Student: The target is an S1 motif domain-containing protein from an Acidobacteriota bacterium. Its sequence, possibly one domain of the full protein, is: MEWKKVKFMQDRVGEDFDGLIVSVTKFGLFVELTDLFVEGLVPLGTLTDDRYTYHENTRQIIGQRSRKTYSLGQRVRVIVDRIDPVEKKIQFALLEEEERSTLRAKKKK
The binder is an 89-residue helical miniprotein, and its starting sequence is: MSEEEEKEYRKEAREALERLLEYSYLYIAKIASKAGDKEALKELDEIMRKFMKEMDKAPDSDIRKKNRLFYKSFRKFRKIKKKIRKKAQ

Structure prediction before any mutation:
Amino acid sequence: MEWKKVKFMQDRVGEDFDGLIVSVTKFGLFVELTDLFVEGLVPLGTLTDDRYTYHENTRQIIGQRSRKTYSLGQRVRVIVDRIDPVEKKIQFALLEEEERSTLRAKKKK
Amino acid sequence: MSEEEEKEYRKEAREALERLLEYSYLYIAKIASKAGDKEALKELDEIMRKFMKEMDKAPDSDIRKKNRLFYKSFRKFRKIKKKIRKKAQ
């Protein structure tokens, strides 16, 4: 992670952004912000709506109760949770999609 | 396995929701302070106090309710943020 991107994000803790899942691991979801090209980790333990487990064969994180599934290439919304300036790591937390109302399928139909 | 592990998970989830809304509050309060928007600061404080009271009343076992409380407040914070930025232009 470039030092300039980490410094930029330090001022934005608590702000939310659109992102794309670029990797799914046993540690959680690596997400790249679409407008800023900044990458961060959504740790498995920060998914608050269910208990999630990593499924290596499919490379998915799946909620035990809801069966909600997170996979490579999925679009998500995240909030900047914390920055580790020593390790130059950015941590995000995942925000649920808004229920109802605005499903803008860009390529549908 | 067990009930104790489930209680710890629910506590951690509650703490994460509270932390995230607090971070959003602090970020927007910083913007409001720089803009001199005292009305926005009062609104943020009221929403945050109500959120914390409702989180205390909702049982930790009802994590879906706690998530709904978070998003109710978070959407209000977004509206306040937009108003502050619109006035600052």
Where do the two meet?

Tutor: Helices 1 and 3 of the binder do the work. Helix 1 runs along the target's T48–R51 loop and its strand residues V13–E15 and I79–D81. Helix 3 reaches the target's D16 and the stretch from L95 to E98. So the site mixes small greasy patches with many charges, mostly acidic, plus basic R51 and R65. Keep in mind that the structures and the changes in binding are all computed; nothing here has been measured.

Student: Start with L17H/Y71R. L17 is on helix 1 and Y71 on helix 3. Would this mutant bind the target better or worse than the running best, which for now is the starting design?

Tutor: Worse, and by a wide margin, according to the prediction. L17 packs on the target's T48. Y71 packs on the target's L95 and E96, and its side chain hydrogen-bonds to the backbone of E96. The model places neither new side chain reliably. Losing the aromatic ring beside L95 may matter, but the pair can't be separated. The starting design remains the running best.

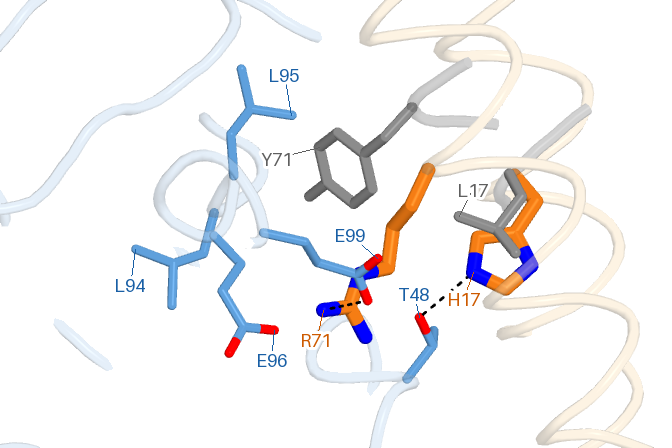
Close-up of L17H/Y71R with the old side chains in gray, the new ones in orange and target residues T48, L94, L95, E96 and E99 in blue. These views use one predicted model apiece and draw its polar contacts as dashes; the text counts only contacts that most of the models share.

Student: Next, F70V/R78L, both on helix 3. Does this make the binder stickier to the target?

Tutor: No, much less sticky, by prediction. F70 packs on the target's L95, and R78 forms a salt bridge with the target's D16 while sitting near the like-charged R77. The mutant has no trustworthy pose, so its new contacts are unknown. A likely factor is that leucine has no charge to pair with D16. The running best is unchanged.

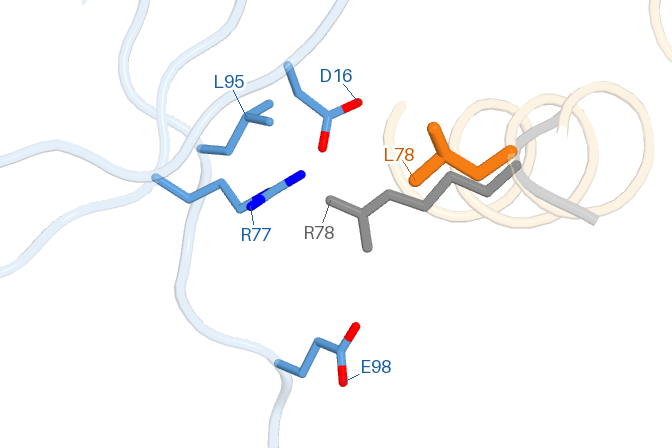
Close-up of R78L, with the variant laid onto the earlier design's pose, and target residues D16, R77, L95 and E98.

Student: Y27R/Y71R puts an arginine on each helix. How would you classify its effect on binding?

Tutor: Decreased, strongly, in the prediction. Y27, on helix 1, packs on the target's E15 and hydrogen-bonds to it; Y71 has the L95 and E96 contacts already described. Again the new side chains can't be placed with confidence. Arginine's charge should suit E15 and E96, so perhaps the lost aromatic packing outweighs it. This mutant is dropped.

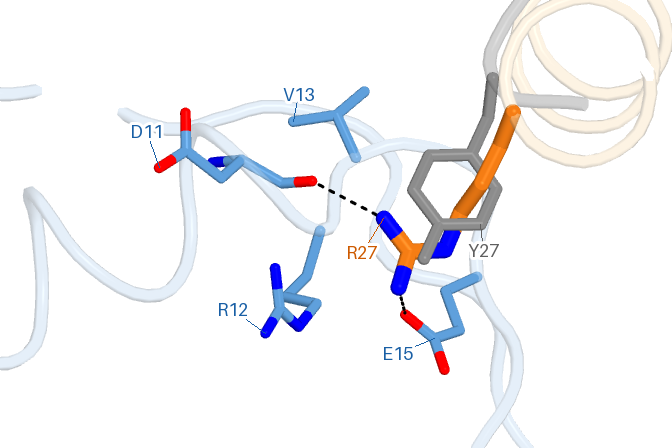
Close-up of Y27R with target residues D11, R12, V13 and E15.

Student: Does Y71M/F74A, two changes on helix 3, cost us anything in binding?

Tutor: Yes, a large predicted loss. F74 packs on the target's D16, I79 and L95, next to Y71's patch at L95 and E96. No reliable pose shows what replaces those contacts. Alanine is far smaller than phenylalanine, so it probably leaves much of that surface uncovered, though Y71M changes at the same time. The starting design still leads.

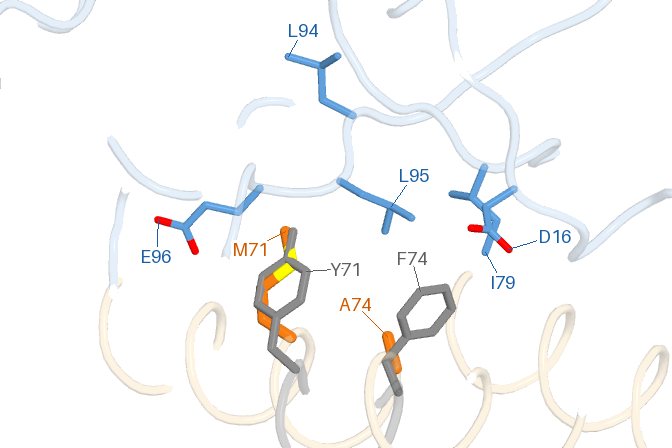
Close-up of Y71M/F74A with target residues D16, I79, L94, L95 and E96.

Student: Imagine a version that differs from the running best only by N67E/Y71R. How would its affinity compare?

Tutor: Much lower, as modelled. N67, on helix 3, packs on the target's D49 and hydrogen-bonds to T48, both to its side chain and to its backbone. The mutant's own contacts can't be read with confidence. Glutamate would bring a negative charge close to D49, which plausibly hurts, but Y71R comes along with it. Nothing is carried forward.

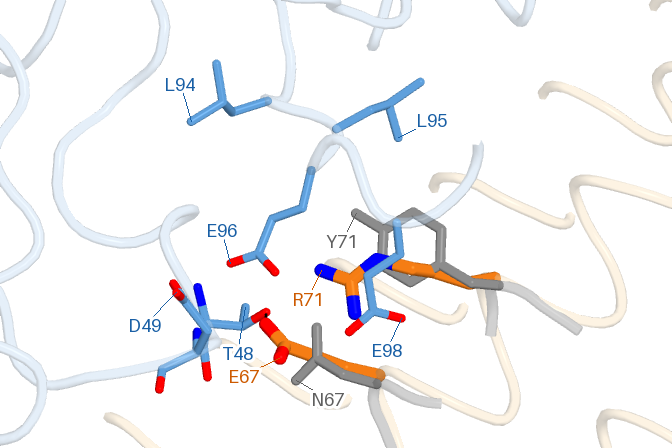
Close-up of N67E/Y71R with target residues T48, D49, L94, L95, E96 and E98.

Student: Could you tell me whether E6L/L20I damages the interface? Both are on helix 1.

Tutor: Yes, binding is expected to suffer badly. E6 makes a salt bridge with the target's R51, and L20 packs on the target's I79, D81 and A93. There is no dependable pose for the mutant. L20I keeps a greasy side chain of the same size, while E6L gives up a charge that suits R51, so E6L is the likelier culprit, though unproven. The running best stays put.

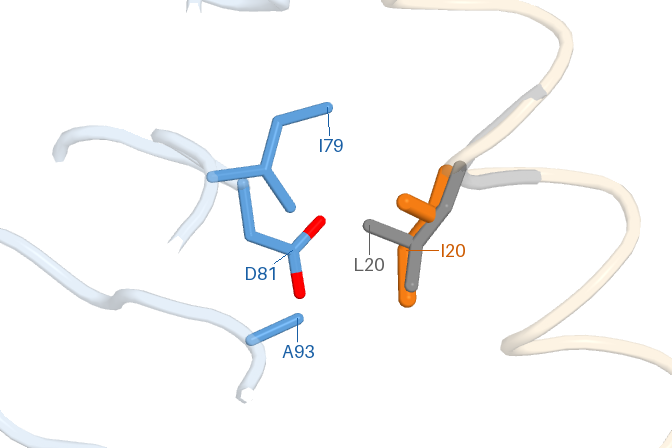
Close-up of L20I with target residues I79, D81 and A93.

Student: Now A13H/A16K, two small residues on helix 1 facing the target's T48. Better or worse than the running best?

Tutor: Better, by a wide predicted margin. A13 only packs on T48, and A16 just grazes it. H13 packs on T48 and D49 and hydrogen-bonds to T48; K16 hydrogen-bonds to T48 and to the backbone of T46. Elsewhere R75 gains a salt bridge with the target's E98, while E6 and Y9 lose contacts with R51 and L17 loses T48. Larger polar side chains probably use this polar loop better than alanines. Both mutations carry forward in the new running best.

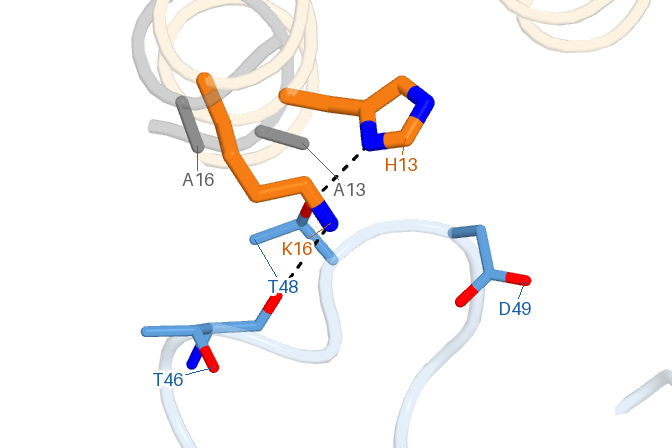
Close-up of A13H/A16K with target residues T46, T48 and D49.

Student: On that background, E6R/Y71H. Is it stickier?

Tutor: No, it is predicted to be less sticky. In the running best E6 pairs with the target's R65; R6 has no steady contact. H71 keeps the hydrogen bond to the backbone of E96 but packs on E98 instead of L95 and E96. An arginine near the target's basic R51 and R65 is a poor charge match, which may explain part of the loss. The A13H/A16K design stays in front.

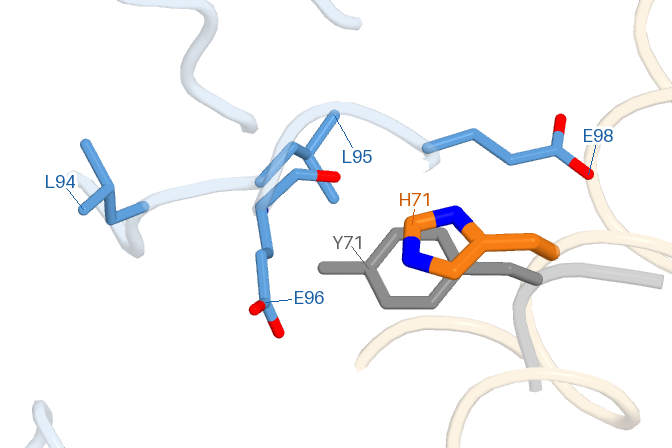
Close-up of Y71H with target residues L94, L95, E96 and E98.

Student: Y27F/Y71M removes a tyrosine from each helix. How do you classify the effect?

Tutor: Unchanged, by prediction. F27 still packs on the target's R12, G14 and E15, losing only the hydrogen bond to E15. M71 packs on E96 but loses L95 and the backbone hydrogen bond, and R75's salt bridge with E98 disappears. Perhaps the packing at position 27 matters more than the hydroxyl. With no gain, the mutant is not adopted.

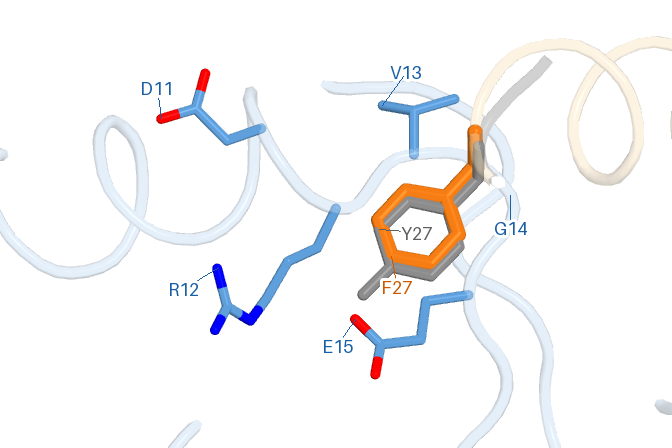
Close-up of Y27F with target residues D11, R12, V13, G14 and E15.

Student: What about R19T/Y27F/Y71F? Does it cost us binding?

Tutor: Yes, a great deal, as predicted. R19, on helix 1, forms a salt bridge with the target's D81, and T19 makes no steady contact. F27 keeps its packing without the hydrogen bond, and F71 keeps only E96. K16 also loses its hydrogen bonds to T46 and T48, and Y23 loses V13. Since Y27F is tolerated alongside Y71M, the lost charge at position 19 is a reasonable suspect, though Y71F is not excluded. The running best holds.

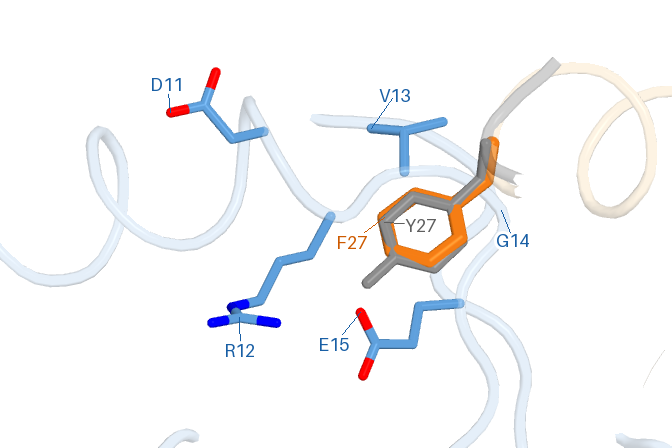
Close-up of Y27F, here part of R19T/Y27F/Y71F, with target residues D11, R12, V13, G14 and E15.

Student: Imagine only F70M/R75K, on helix 3, added to the running best. How does the affinity compare?

Tutor: Lower, in the model. F70 packs on the target's L95, and R75 packs on E98 and forms a salt bridge with it; neither replacement holds a steady contact. Y9 gains contacts with R51 and R78 packs on R77, but Y23 loses D81 and F74 loses D16. Lysine keeps the positive charge, so charge alone doesn't account for the drop. The mutant is set aside.

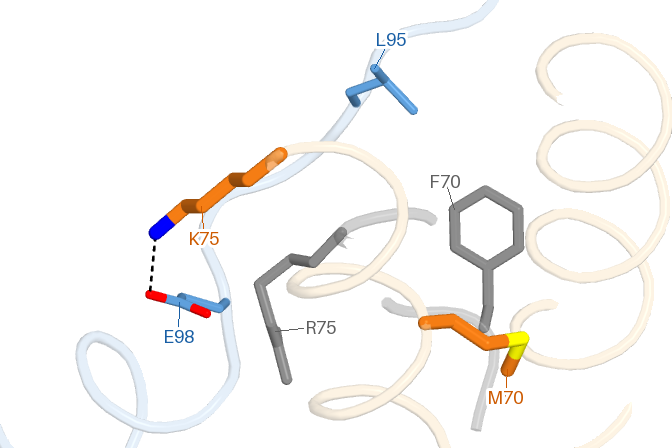
Close-up of F70M/R75K with target residues L95 and E98.

Student: Y9F/Y23L changes two tyrosines on helix 1. Does it damage the interface?

Tutor: No, it likely benefits binding, and the predicted gain is plain. Y9 packs on the target's T48 and D50 and hydrogen-bonds to their backbones. F9 gives up those bonds, keeps the packing and adds R51. Y23 packs on V13 and D81; L23 keeps only D81. Burying a hydroxyl at position 9 may have cost more than its hydrogen bonds returned, but the two mutations aren't separated. Both enter the running best.

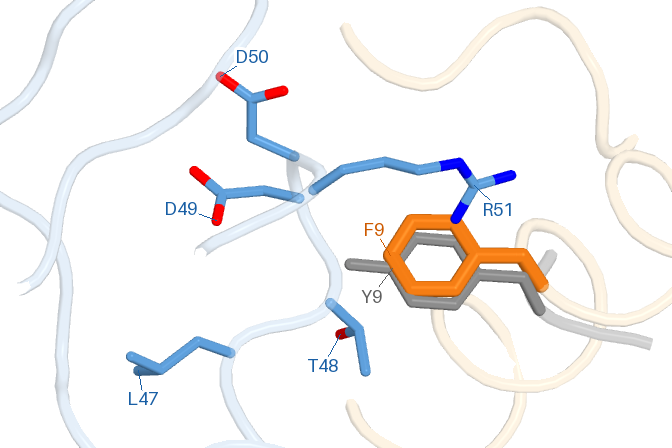
Close-up of Y9F with target residues L47, T48, D49, D50 and R51.

Student: Then E5L/S24Q/K81Y, the first two on helix 1 and the third on helix 3. Better or worse?

Tutor: Far worse, according to the prediction. E5 has no steady contact, and L5 only grazes the target's R51. S24 lightly touches G14 and I79; Q24 lightly touches G14 and D16. K81 trades its salt bridge with D16 for Y81's hydrogen bond to E15. F9 gains D49, but R85 loses its salt bridge with E15. Removing a positive charge beside D16 and E15 is a plausible cause, not an isolated one. The Y9F/Y23L design still leads.

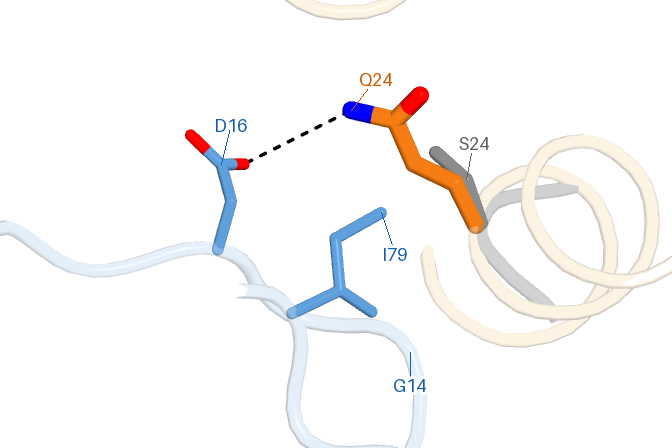
Close-up of S24Q with target residues G14, D16 and I79.

Student: Does K16Y/Y27F/Y71K make the binder stickier?

Tutor: No, far less sticky, as modelled. Y16 packs on the target's T46 but loses K16's hydrogen bonds to T46 and T48. F27 keeps its packing and loses the bond to E15. K71 still packs on E96 without the backbone hydrogen bond, and L20 loses I79. Fewer polar contacts may add up here, but K16Y and Y71K can't be told apart. None of the three is kept.

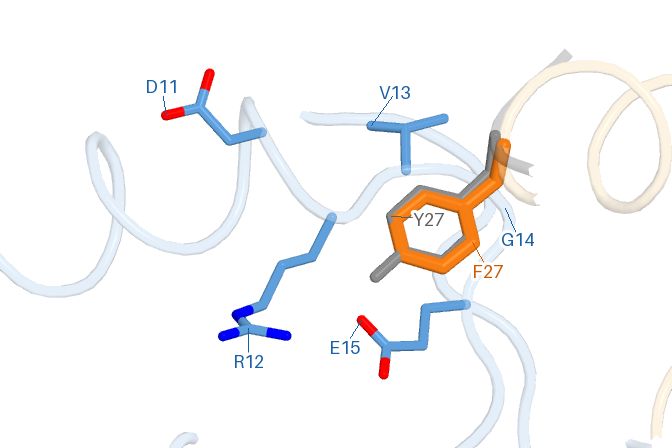
Close-up of Y27F, here part of K16Y/Y27F/Y71K, with target residues D11, R12, V13, G14 and E15.

Student: Classify E5Y/L23M/R75W, with two changes on helix 1 and one on helix 3.

Tutor: Decreased, with a large predicted drop. Y5 gains packing on the target's R51, and M23 packs on G14 as well as D81. W75, however, loses R75's packing and salt bridge with E98 and packs on E99 instead. Swapping a positive charge for a neutral ring near these acidic residues could be the problem, though no mutation is tested alone. The running best is unchanged.

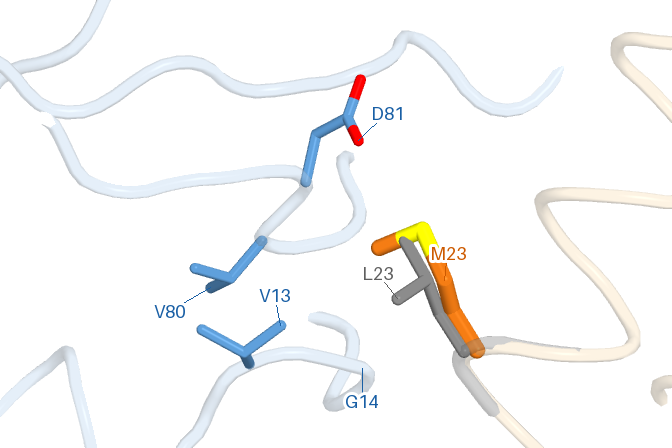
Close-up of L23M with target residues V13, G14, V80 and D81.

Student: Does L23N/R68N cost us anything?

Tutor: No real cost; binding is predicted to hold. L23 packs on the target's D81, while N23 packs on V13 and its side chain hydrogen-bonds to the backbone of D81. Position 68, on helix 3, has no steady target contact before or after. The new hydrogen bond may make up for the less greasy side chain. A tie changes nothing, so L23 and R68 stay.

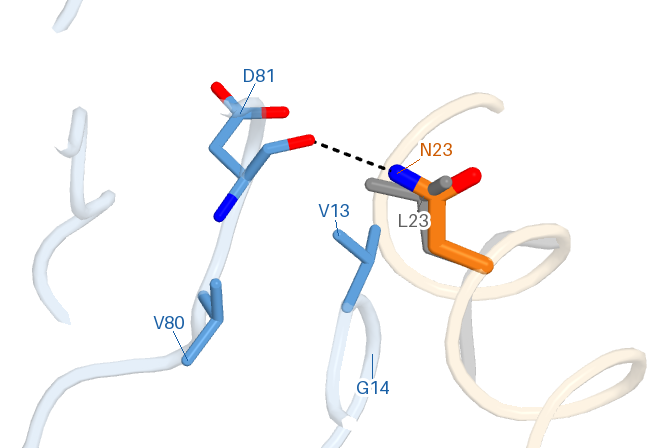
Close-up of L23N with target residues V13, G14, V80 and D81.

Student: Imagine the running best with only E12R/K16E/M48Q added. How does its affinity compare?

Tutor: Higher, by a plain predicted margin. E12, on helix 1, has no steady contact; R12 packs on the target's T48. E16 loses K16's hydrogen bonds to T46 and T48, packs on T48, and sits near the like-charged D81. Position 48, on helix 2, touches nothing either way. L23 gains I79, while F9 loses T48 and L20 loses I79. These contacts don't clearly explain the gain. All three mutations join the running best.

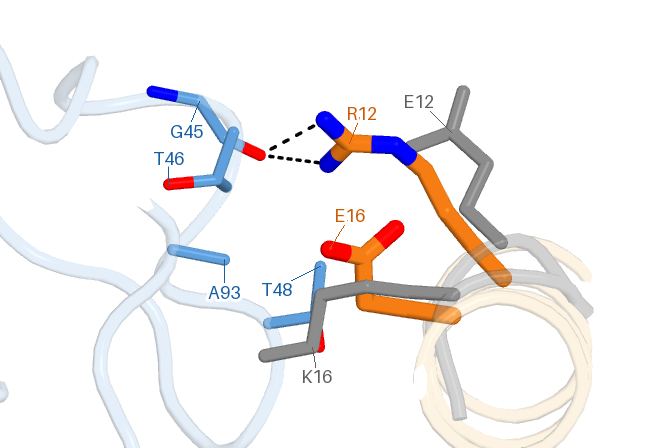
Close-up of E12R/K16E with target residues G45, T46, T48 and A93.

Student: Would F9M/S24A, both on helix 1, damage the interface?

Tutor: No, binding likely holds at about the same level. F9 packs on the target's D50 and R51; M9 keeps D50 only. A24 makes the same light contacts with G14 and I79 as S24. Methionine is also large and nonpolar, which may be why the swap is tolerated. F9 and S24 remain.

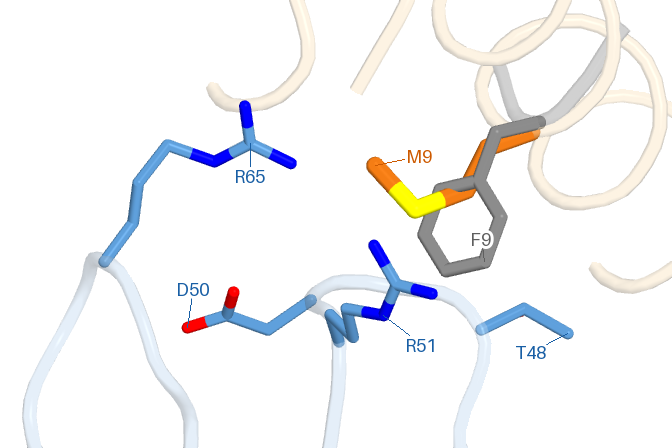
Close-up of F9M with target residues T48, D50, R51 and R65.

Student: So which design comes out on top?

Tutor: The one with E12R/K16E/M48Q. Relative to the start it carries Y9F, E12R, A13H, A16E, Y23L and M48Q, and it is predicted to bind far better. Its sequence is: MSEEEEKEFRKRHREELERLLELSYLYIAKIASKAGDKEALKELDEIQRKFMKEMDKAPDSDIRKKNRLFYKSFRKFRKIKKKIRKKAQ

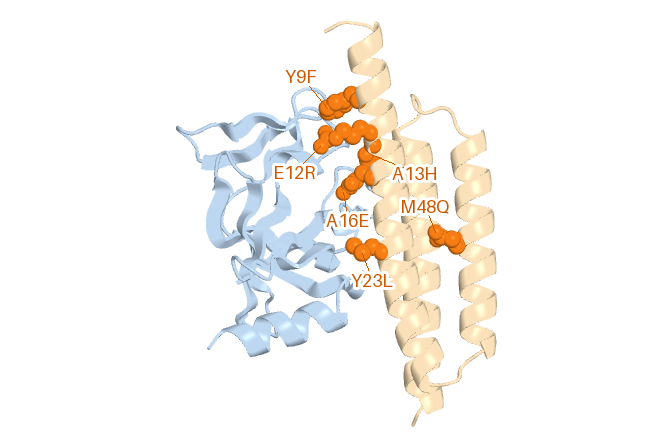
The whole final complex, with the target in pale blue, the binder in pale orange and the side chains that differ from the start as orange spheres.

Student: What does this target want from a binder?

Tutor: The predictions favor a helix 1 that fits the T48–R51 loop. Position 13 does well with a polar side chain that reaches T48 and D49, as histidine does. Position 9 suits a large nonpolar one: phenylalanine and methionine come out alike. Position 16 is less clear, since lysine and glutamate both appear in improved designs, while tyrosine appears only in a losing combination. Position 23 accepts leucine or asparagine.

Charge is the second theme. Keep E6 near the target's R51 and R65; leucine and arginine there both sit in losing pairs. Keep positive side chains at 19, facing D81, at 78 and 81, facing D16 and E15, and at 75, near E98. Each replacement tried at these four comes with a predicted loss, though always alongside other mutations.

Third, keep the packing. Position 27 wants an aromatic ring, and its hydroxyl looks dispensable. F70 and F74 cover L95, and their smaller or non-aromatic replacements appear only in losing mutants. Y71 is the safe choice at its position, but methionine is tolerated in one pairing, so tyrosine isn't strictly required.

What to avoid, then, is positive charge near R51 and R65, loss of positive charge near D16, D81 and E98, and shrinking the side chains that cover L95. Avoid counting hydrogen bonds as a score, too: Y9F and K16E both lose some, yet each belongs to a mutant predicted to bind better.